Interviewer: The starting design is an antibody Fv against an acyl-CoA thioester hydrolase, with heavy (HC) and light (LC) chains each numbered sequentially.

The target is: MAEKLTDYKFKTDIPIRFSDIDSLGHVNNAVYLTYFEIARTNYWKDAIGWNWNNAGIIIGRSEINYLKQITVQDKIACYVRTIRIGNSSFDVMHVLVKVTPQGEEIVTTGKTVCISYDYSANKSVSIPPDERRSMIAFDEPRLILNTN

The starting design is: VH: DVQLQESGPSLVKPSQTLSLTCSVTGDSLSNGRISWIRKFPGNRLEYMGYVGESGFTQYNPSLKSRISITRDTSKNQYYLDLNSVTTEDTATYYCANYHLRYWGQGTLVTVSA VL: DIVLTQSPATLSVTPGNSVSLSCRASQSIYDALHWYQQKSHESPRLLIKYASERISGIPSRFRGRGRGTRFRLSINSVETEDFGMYFCQQAVRVISTFGGGTKLEIK

Predicted structure:
Amino acid sequence: MAEKLTDYKFKTDIPIRFSDIDSLGHVNNAVYLTYFEIARTNYWKDAIGWNWNNAGIIIGRSEINYLKQITVQDKIACYVRTIRIGNSSFDVMHVLVKVTPQGEEIVTTGKTVCISYDYSANKSVSIPPDERRSMIAFDEPRLILNTN
Amino acid sequence: DVQLQESGPSLVKPSQTLSLTCSVTGDSLSNGRISWIRKFPGNRLEYMGYVGESGFTQYNPSLKSRISITRDTSKNQYYLDLNSVTTEDTATYYCANYHLRYWGQGTLVTVSA
Amino acid sequence: DIVLTQSPATLSVTPGNSVSLSCRASQSIYDALHWYQQKSHESPRLLIKYASERISGIPSRFRGRGRGTRFRLSINSVETEDFGMYFCQQAVRVISTFGGGTKLEIK
Repeated sequence: MAEKLTDYKFKTDIPIRFSDIDSLGHVNNAVYLTYFEIARTNYWKDAIGWNWNNAGIIIGRSEINYLKQITVQDKIACYVRTIRIGNSSFDVMHVLVKVTPQGEEIVTTGKTVCISYDYSANKSVSIPPDERRSMIAFDEPRLILNTN
Repeated sequence: DVQLQESGPSLVKPSQTLSLTCSVTGDSLSNGRISWIRKFPGNRLEYMGYVGESGFTQYNPSLKSRISITRDTSKNQYYLDLNSVTTEDTATYYCANYHLRYWGQGTLVTVSA
Repeated sequence: DIVLTQSPATLSVTPGNSVSLSCRASQSIYDALHWYQQKSHESPRLLIKYASERISGIPSRFRGRGRGTRFRLSINSVETEDFGMYFCQQAVRVISTFGGGTKLEIK
């Protein structure tokens, strides 16, 4: 998947915590998933306006490519975009960048398969119409067309 | 029940900055995205942009060099600044939620020498 | 830019009769078309979202239909409180555009 940063409309700063750092001075590989979650939460809040009364979201699968290490001194931000929408699932792409005076350097990419979910019924549900339309309007993702 | 109200000067001189405030009261918005819309004489409506809870913004490209939409989380207030106004910016200005279901009453701003 | 053309510009009707207002988009907007009413000295009021979904509290005499580039708002048995301006809005993009409006007035 060749993603260009110019394809992304949403970016949010990501705070690095002291506890994120391993004994070698770099961010622990598992913590990157937390950074993606922070970014998705801000994205669903400010770009999409996800109404959690309509449905929840669970994670079905995560894929992550570690390209460059980061340290506590680095300033990082995460770009987020919905790239594919199906009936109950949708794919969210993340691009983590290191921010410097010279520009932005891609350090990690990741795709998360998200599933629209009803927690009280403990089952997946169709993406609610308002949230589907909002993701379409914001990111123009690839649609997996179902007639239902 | 959510209520929005615009406030600010009703007269602004050309080349100045138009500054308006949207105050939100009543039930808190479940999502704090606030939009600004204006209506020109002759009934033409223009969507100007929005600001989100984190300060994220999107603006109408026709205005992006002149517009700033911001918020003060402590006051539940949202601000519109439009720089370098001309008489063509004379309009009734509205704030509304993102989905344009709840609107303020609107405030007429006249740009005149 | 997506241009919305509303017609007619003015529509005169006797209360009790039915009317249909037109909104045409310059390109397909699927079902992402909203309808608003604005009476004199009032703010716009959302009537219909996504071409046909009536907003809670809007009387059933208001009905929307359409998809693609052609949309209509119907008002069955127009009541005196229905007179005013009607606008369509495309919502296929975050930065939306509005039609020029149709004035509904008493005949």

How does it sit?

Designer: All the structures and binding outcomes here are computed, with no measurement behind them. I label binder residues HC or LC, and the rest are the target's.

The heavy chain gathers around a helical stretch, K45 to I48. HC R33, HC Y50 and HC S54 make hydrogen bonds there, HC E53 pairs with K45, and HC F56 lies against K9, F10, D46 and F138. The light chain meets another helix: LC D31 and LC E53 form salt bridges with R133, LC Y50 rests against it, and LC V94 covers A137 and F138. Nearby, framework residue LC K49 pairs with D130.

Interviewer: The first step is LC V92I, in CDR-L3, where the valine just grazes A137. Does this variant lose predicted affinity?

Designer: No, it gains affinity in the prediction and becomes the template, the best design so far, on which changes are made. Isoleucine brushes I136 as well as A137. Its extra carbon probably extends the nonpolar contact, though the touch remains light.

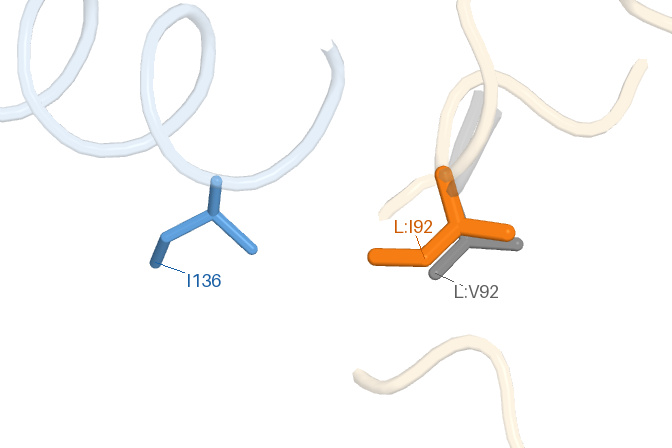
LC V92I near target I136, with the old side chain gray, the new one orange and target residues blue. Dashes in these pictures mark polar contacts in a single prediction; only those that persist from model to model count as bonds in the text.

Interviewer: HC Y50, in CDR-H2, hydrogen-bonds to the backbone of D46. Tell me whether HC Y50F affects binding.

Designer: It seems to: predicted binding weakens, so the tyrosine stays. Phenylalanine has no hydroxyl and only skims D46. Elsewhere, HC Y98 gains a hydrogen bond to the I48 backbone, while HC Q58 loses its contact with F138. The missing hydroxyl bond is the likeliest cost.

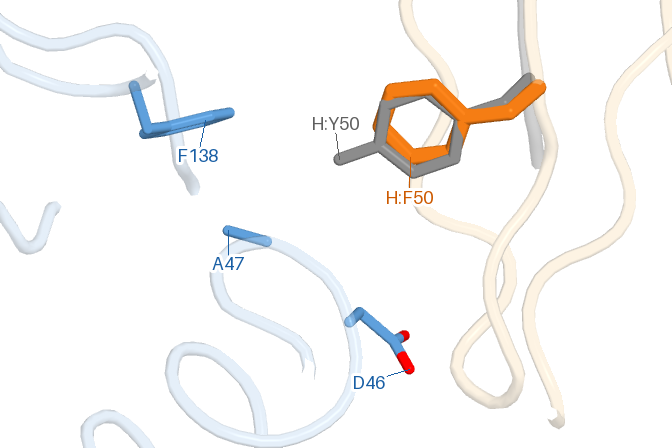
HC Y50F with target D46, A47 and F138.

Interviewer: HC F56, in the same loop, nestles among K9, F10, D46 and F138. Compared with the template, does HC F56D improve binding?

Designer: No, predicted binding declines sharply, and the change is dropped. The variant cannot be placed reliably, so there are no new contacts to describe. I infer that a small, charged side chain cannot replace a ring between two target phenylalanines, and D46 may also repel it.

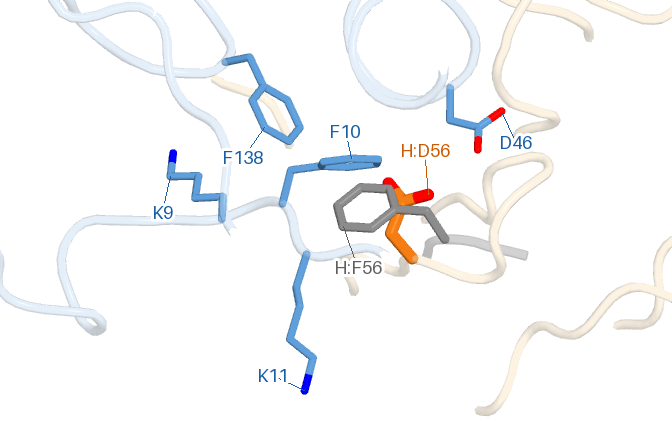
HC F56D with target K9, F10, K11, D46 and F138.

Interviewer: In CDR-L2, LC Y50 leans against R133. What does LC Y50Q do to affinity?

Designer: It lowers predicted affinity a great deal, and the template stands. Glutamine still lies against R133, though HC Q58 loses its contact with F138. An aromatic face can stack with arginine's flat, charged group, and an amide is probably a poor substitute.

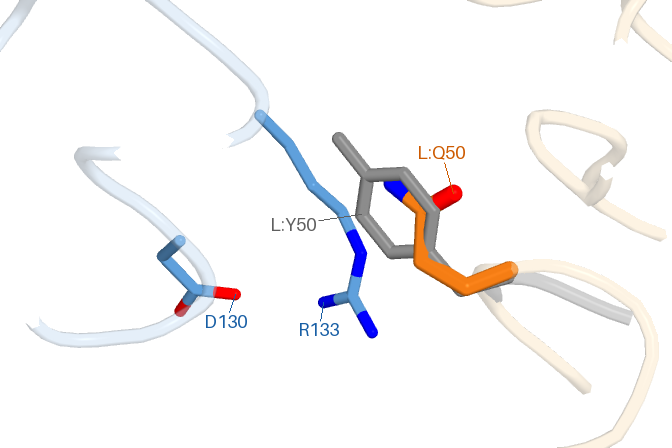
LC Y50Q with target D130 and R133.

Interviewer: LC E53, also in CDR-L2, forms a salt bridge with R133. Does the LC E53L variant lose affinity?

Designer: Yes, the predicted loss is large, so we keep the glutamate. No trustworthy binding arrangement emerges. Leucine cannot pair with a positive charge, which suggests that R133 needs this partner even with LC D31 available.

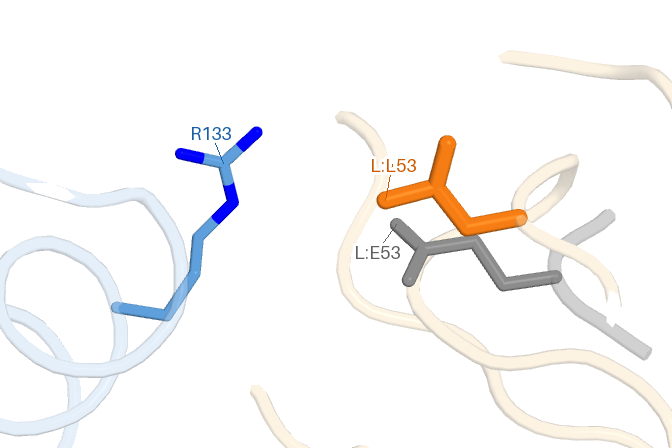
LC E53L with target R133.

Interviewer: In the template, HC R33 of CDR-H1 rests against D46 and hydrogen-bonds to the A47 backbone. Does HC R33H affect binding?

Designer: It seems to: modelled binding is much weaker, and histidine is set aside. Where this variant sits is uncertain. Histidine is shorter and mostly uncharged, so it may fail both to reach the backbone and to complement the acidic D46.

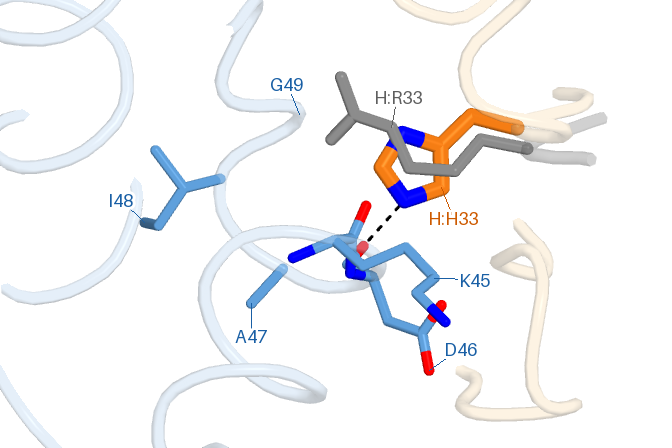
HC R33H with target K45, D46, A47, I48 and G49.

Interviewer: HC R33K puts a different positive side chain in place of that arginine beside D46 and A47. Is binding better than the template's?

Designer: No, it falls steeply in the prediction, and arginine stays. Yet lysine still lies against D46 and hydrogen-bonds to the backbones of D46 and A47. LC V94 gains contact with A137, while HC Q58 loses F138. These contacts don't explain so large a drop, but charge alone appears insufficient.

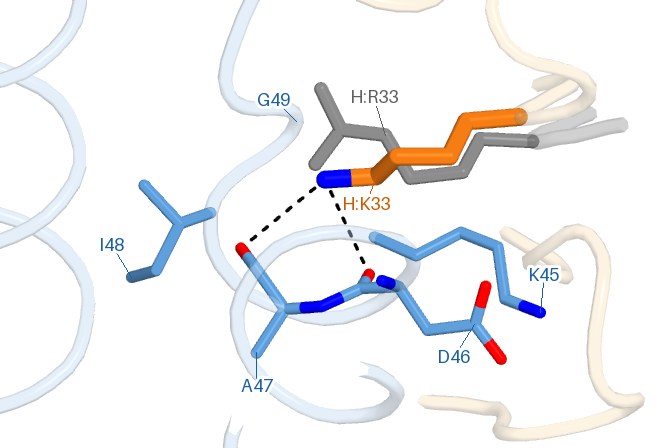
HC R33K with target K45, D46, A47, I48 and G49.

Interviewer: HC R33L swaps the same arginine, with its bond to A47, for a nonpolar side chain. Tell me what that does to affinity.

Designer: It lowers predicted affinity severely, so the template is unchanged. Leucine keeps the contact with D46 but cannot make the hydrogen bond. HC Y98 bonds to the A47 backbone instead, and LC V94 settles against A137. Taken together, the replacements suggest that this site favors arginine's combination of reach, charge and a broad, flat hydrogen-bonding tip.

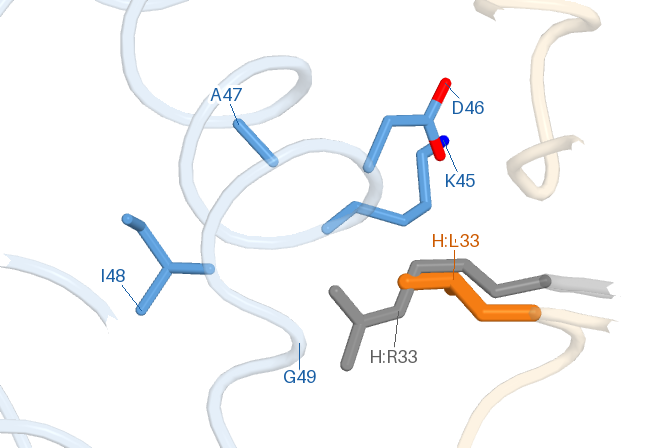
HC R33L with target K45, D46, A47, I48 and G49.

Interviewer: Back in CDR-H2, HC S54 hydrogen-bonds to D46 through both backbone and side chain. Does HC S54T lose affinity?

Designer: No, it gains predicted affinity and becomes the template, alongside LC V92I. Threonine preserves those bonds and also fits against N42 and D46. The added methyl group probably fills spare room while the hydroxyl goes on doing its job.

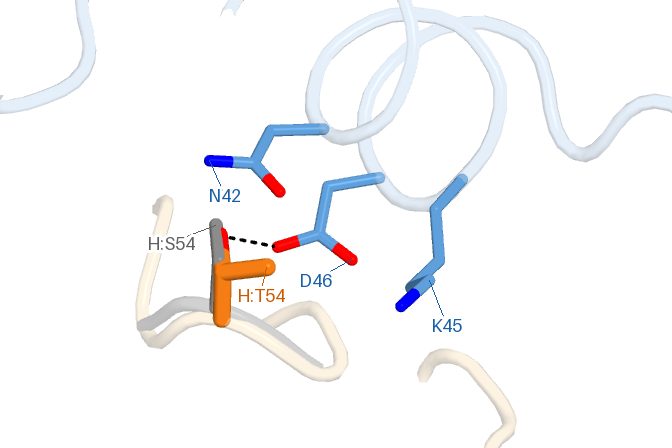
HC S54T with target N42, K45 and D46.

Interviewer: LC R93, in CDR-L3, has a salt bridge with the loop residue E140. Tell me whether LC R93S affects binding.

Designer: It doesn't appear to. The prediction is about level, so the template keeps its arginine. Serine gives up the salt bridge and makes only glancing contact with A137. That charge pair may be worth little because water competes for both partners.

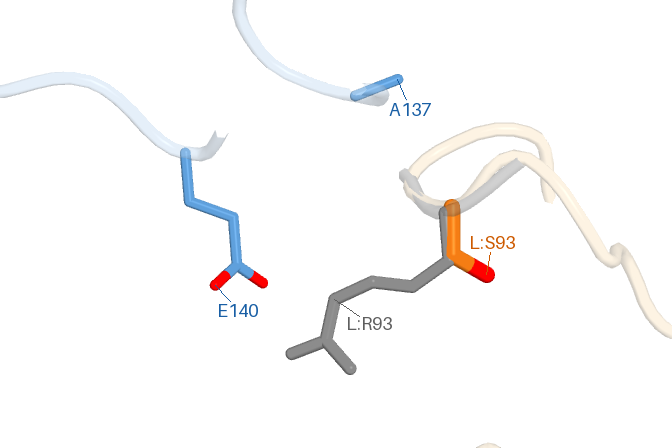
LC R93S with target A137 and E140.

Interviewer: HC Q58, in CDR-H2, sits against F138. Does HC Q58L improve on the template?

Designer: Yes, predicted binding improves, and the change is carried forward. Leucine itself touches K9 and F138 only lightly, but LC R93 now lies against E140 and LC V94 against A137. A nonpolar neighbor may suit F138, or the benefit may come from CDR-L3 seating more closely. The contacts can't separate these explanations.

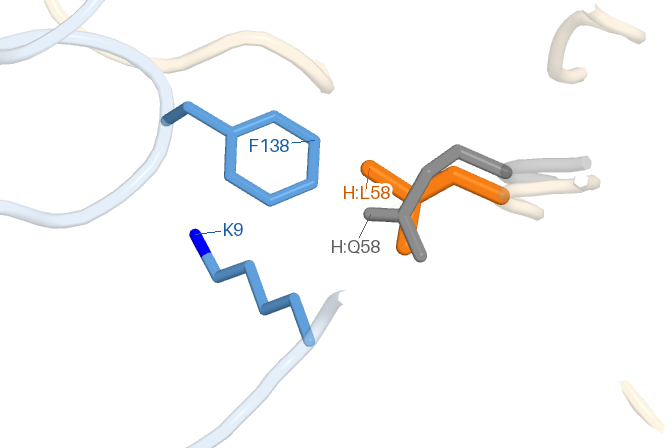
HC Q58L with target K9 and F138.

Interviewer: The next step is HC F56D on this updated template, where the ring still meets K9, F10, D46 and F138. What does it do to affinity?

Designer: Again it lowers predicted affinity drastically, with no dependable placement, and phenylalanine stays. The intervening changes apparently cannot make up for putting an acid in the ring's place.

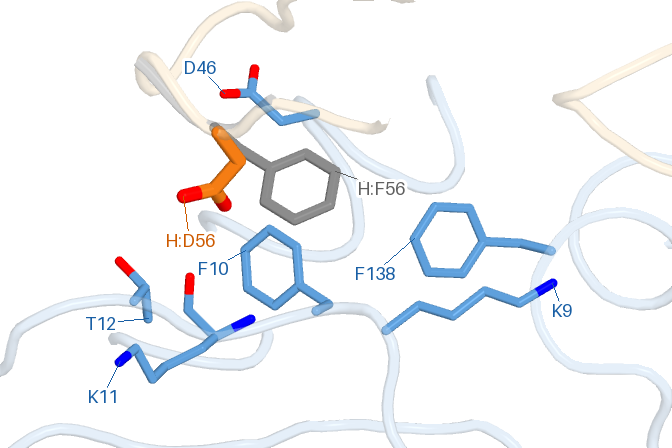
HC F56D, laid onto the earlier design's pose, with target K9, F10, K11, T12, D46 and F138.

Interviewer: In the template, HC E53 of CDR-H2 lies along K45, and its backbone hydrogen-bonds to D46. Does HC E53Y lose affinity?

Designer: No, predicted affinity is roughly preserved, and without a gain the template stands. Tyrosine makes the same contacts. The backbone bond needs no particular side chain, and either residue can lie along a lysine, so the charge seems dispensable here.

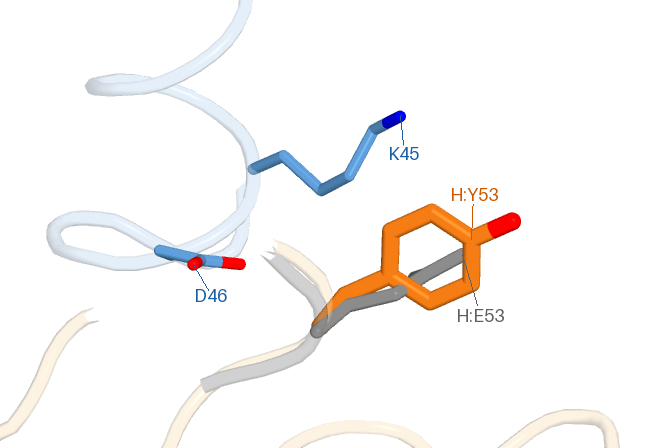
HC E53Y with target K45 and D46.

Interviewer: LC V94, in CDR-L3, covers A137 and F138 and shares a backbone-to-backbone hydrogen bond with A137. Does LC V94T affect binding?

Designer: Not appreciably in the prediction, so valine is retained. Threonine keeps that bond and the F138 contact, and adds hydrogen bonds to the backbones of A137 and F138, but loses the snug fit against A137. The polar gain and nonpolar loss may cancel.

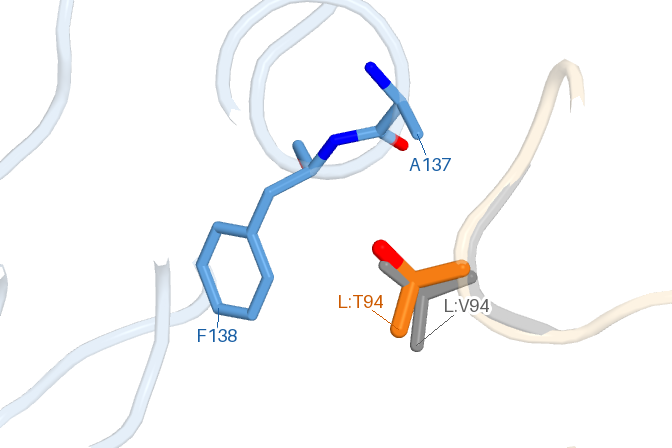
LC V94T with target A137 and F138.

Interviewer: Which design comes out best overall?

Designer: The one carrying LC V92I, HC S54T and HC Q58L. Its predicted binding is far better than the starting design's, and its interface is modelled with confidence.

Its sequence is: VH: DVQLQESGPSLVKPSQTLSLTCSVTGDSLSNGRISWIRKFPGNRLEYMGYVGETGFTLYNPSLKSRISITRDTSKNQYYLDLNSVTTEDTATYYCANYHLRYWGQGTLVTVSA VL: DIVLTQSPATLSVTPGNSVSLSCRASQSIYDALHWYQQKSHESPRLLIKYASERISGIPSRFRGRGRGTRFRLSINSVETEDFGMYFCQQAIRVISTFGGGTKLEIK

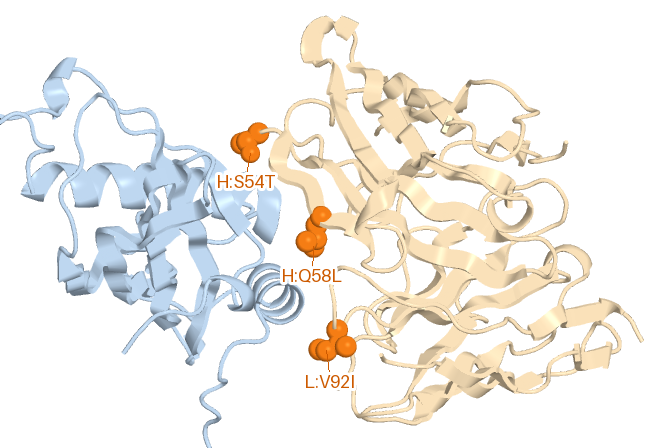
The whole final complex, with the target pale blue, the binder pale orange and side chains that differ from the start as orange spheres.

Interviewer: What does this target want from a binder?

Designer: Around D46 and A47, the predictions favor arginine at HC 33, tyrosine with its hydroxyl at HC 50, and threonine at HC 54. They favor phenylalanine at HC 56, against F10 and F138. R133 is best served by an aromatic ring at LC 50 and an acid at LC 53, with LC D31 also pairing with it, though that position is untested.

Beside I136 to F138, they prefer modest nonpolar side chains, isoleucine at LC 92 and leucine at HC 58. There is latitude at HC 53, LC 93 and LC 94, where the alternatives come out about even. They advise against an acid at HC 56, removing the ring or the acid beside R133, and replacing HC R33, even with lysine.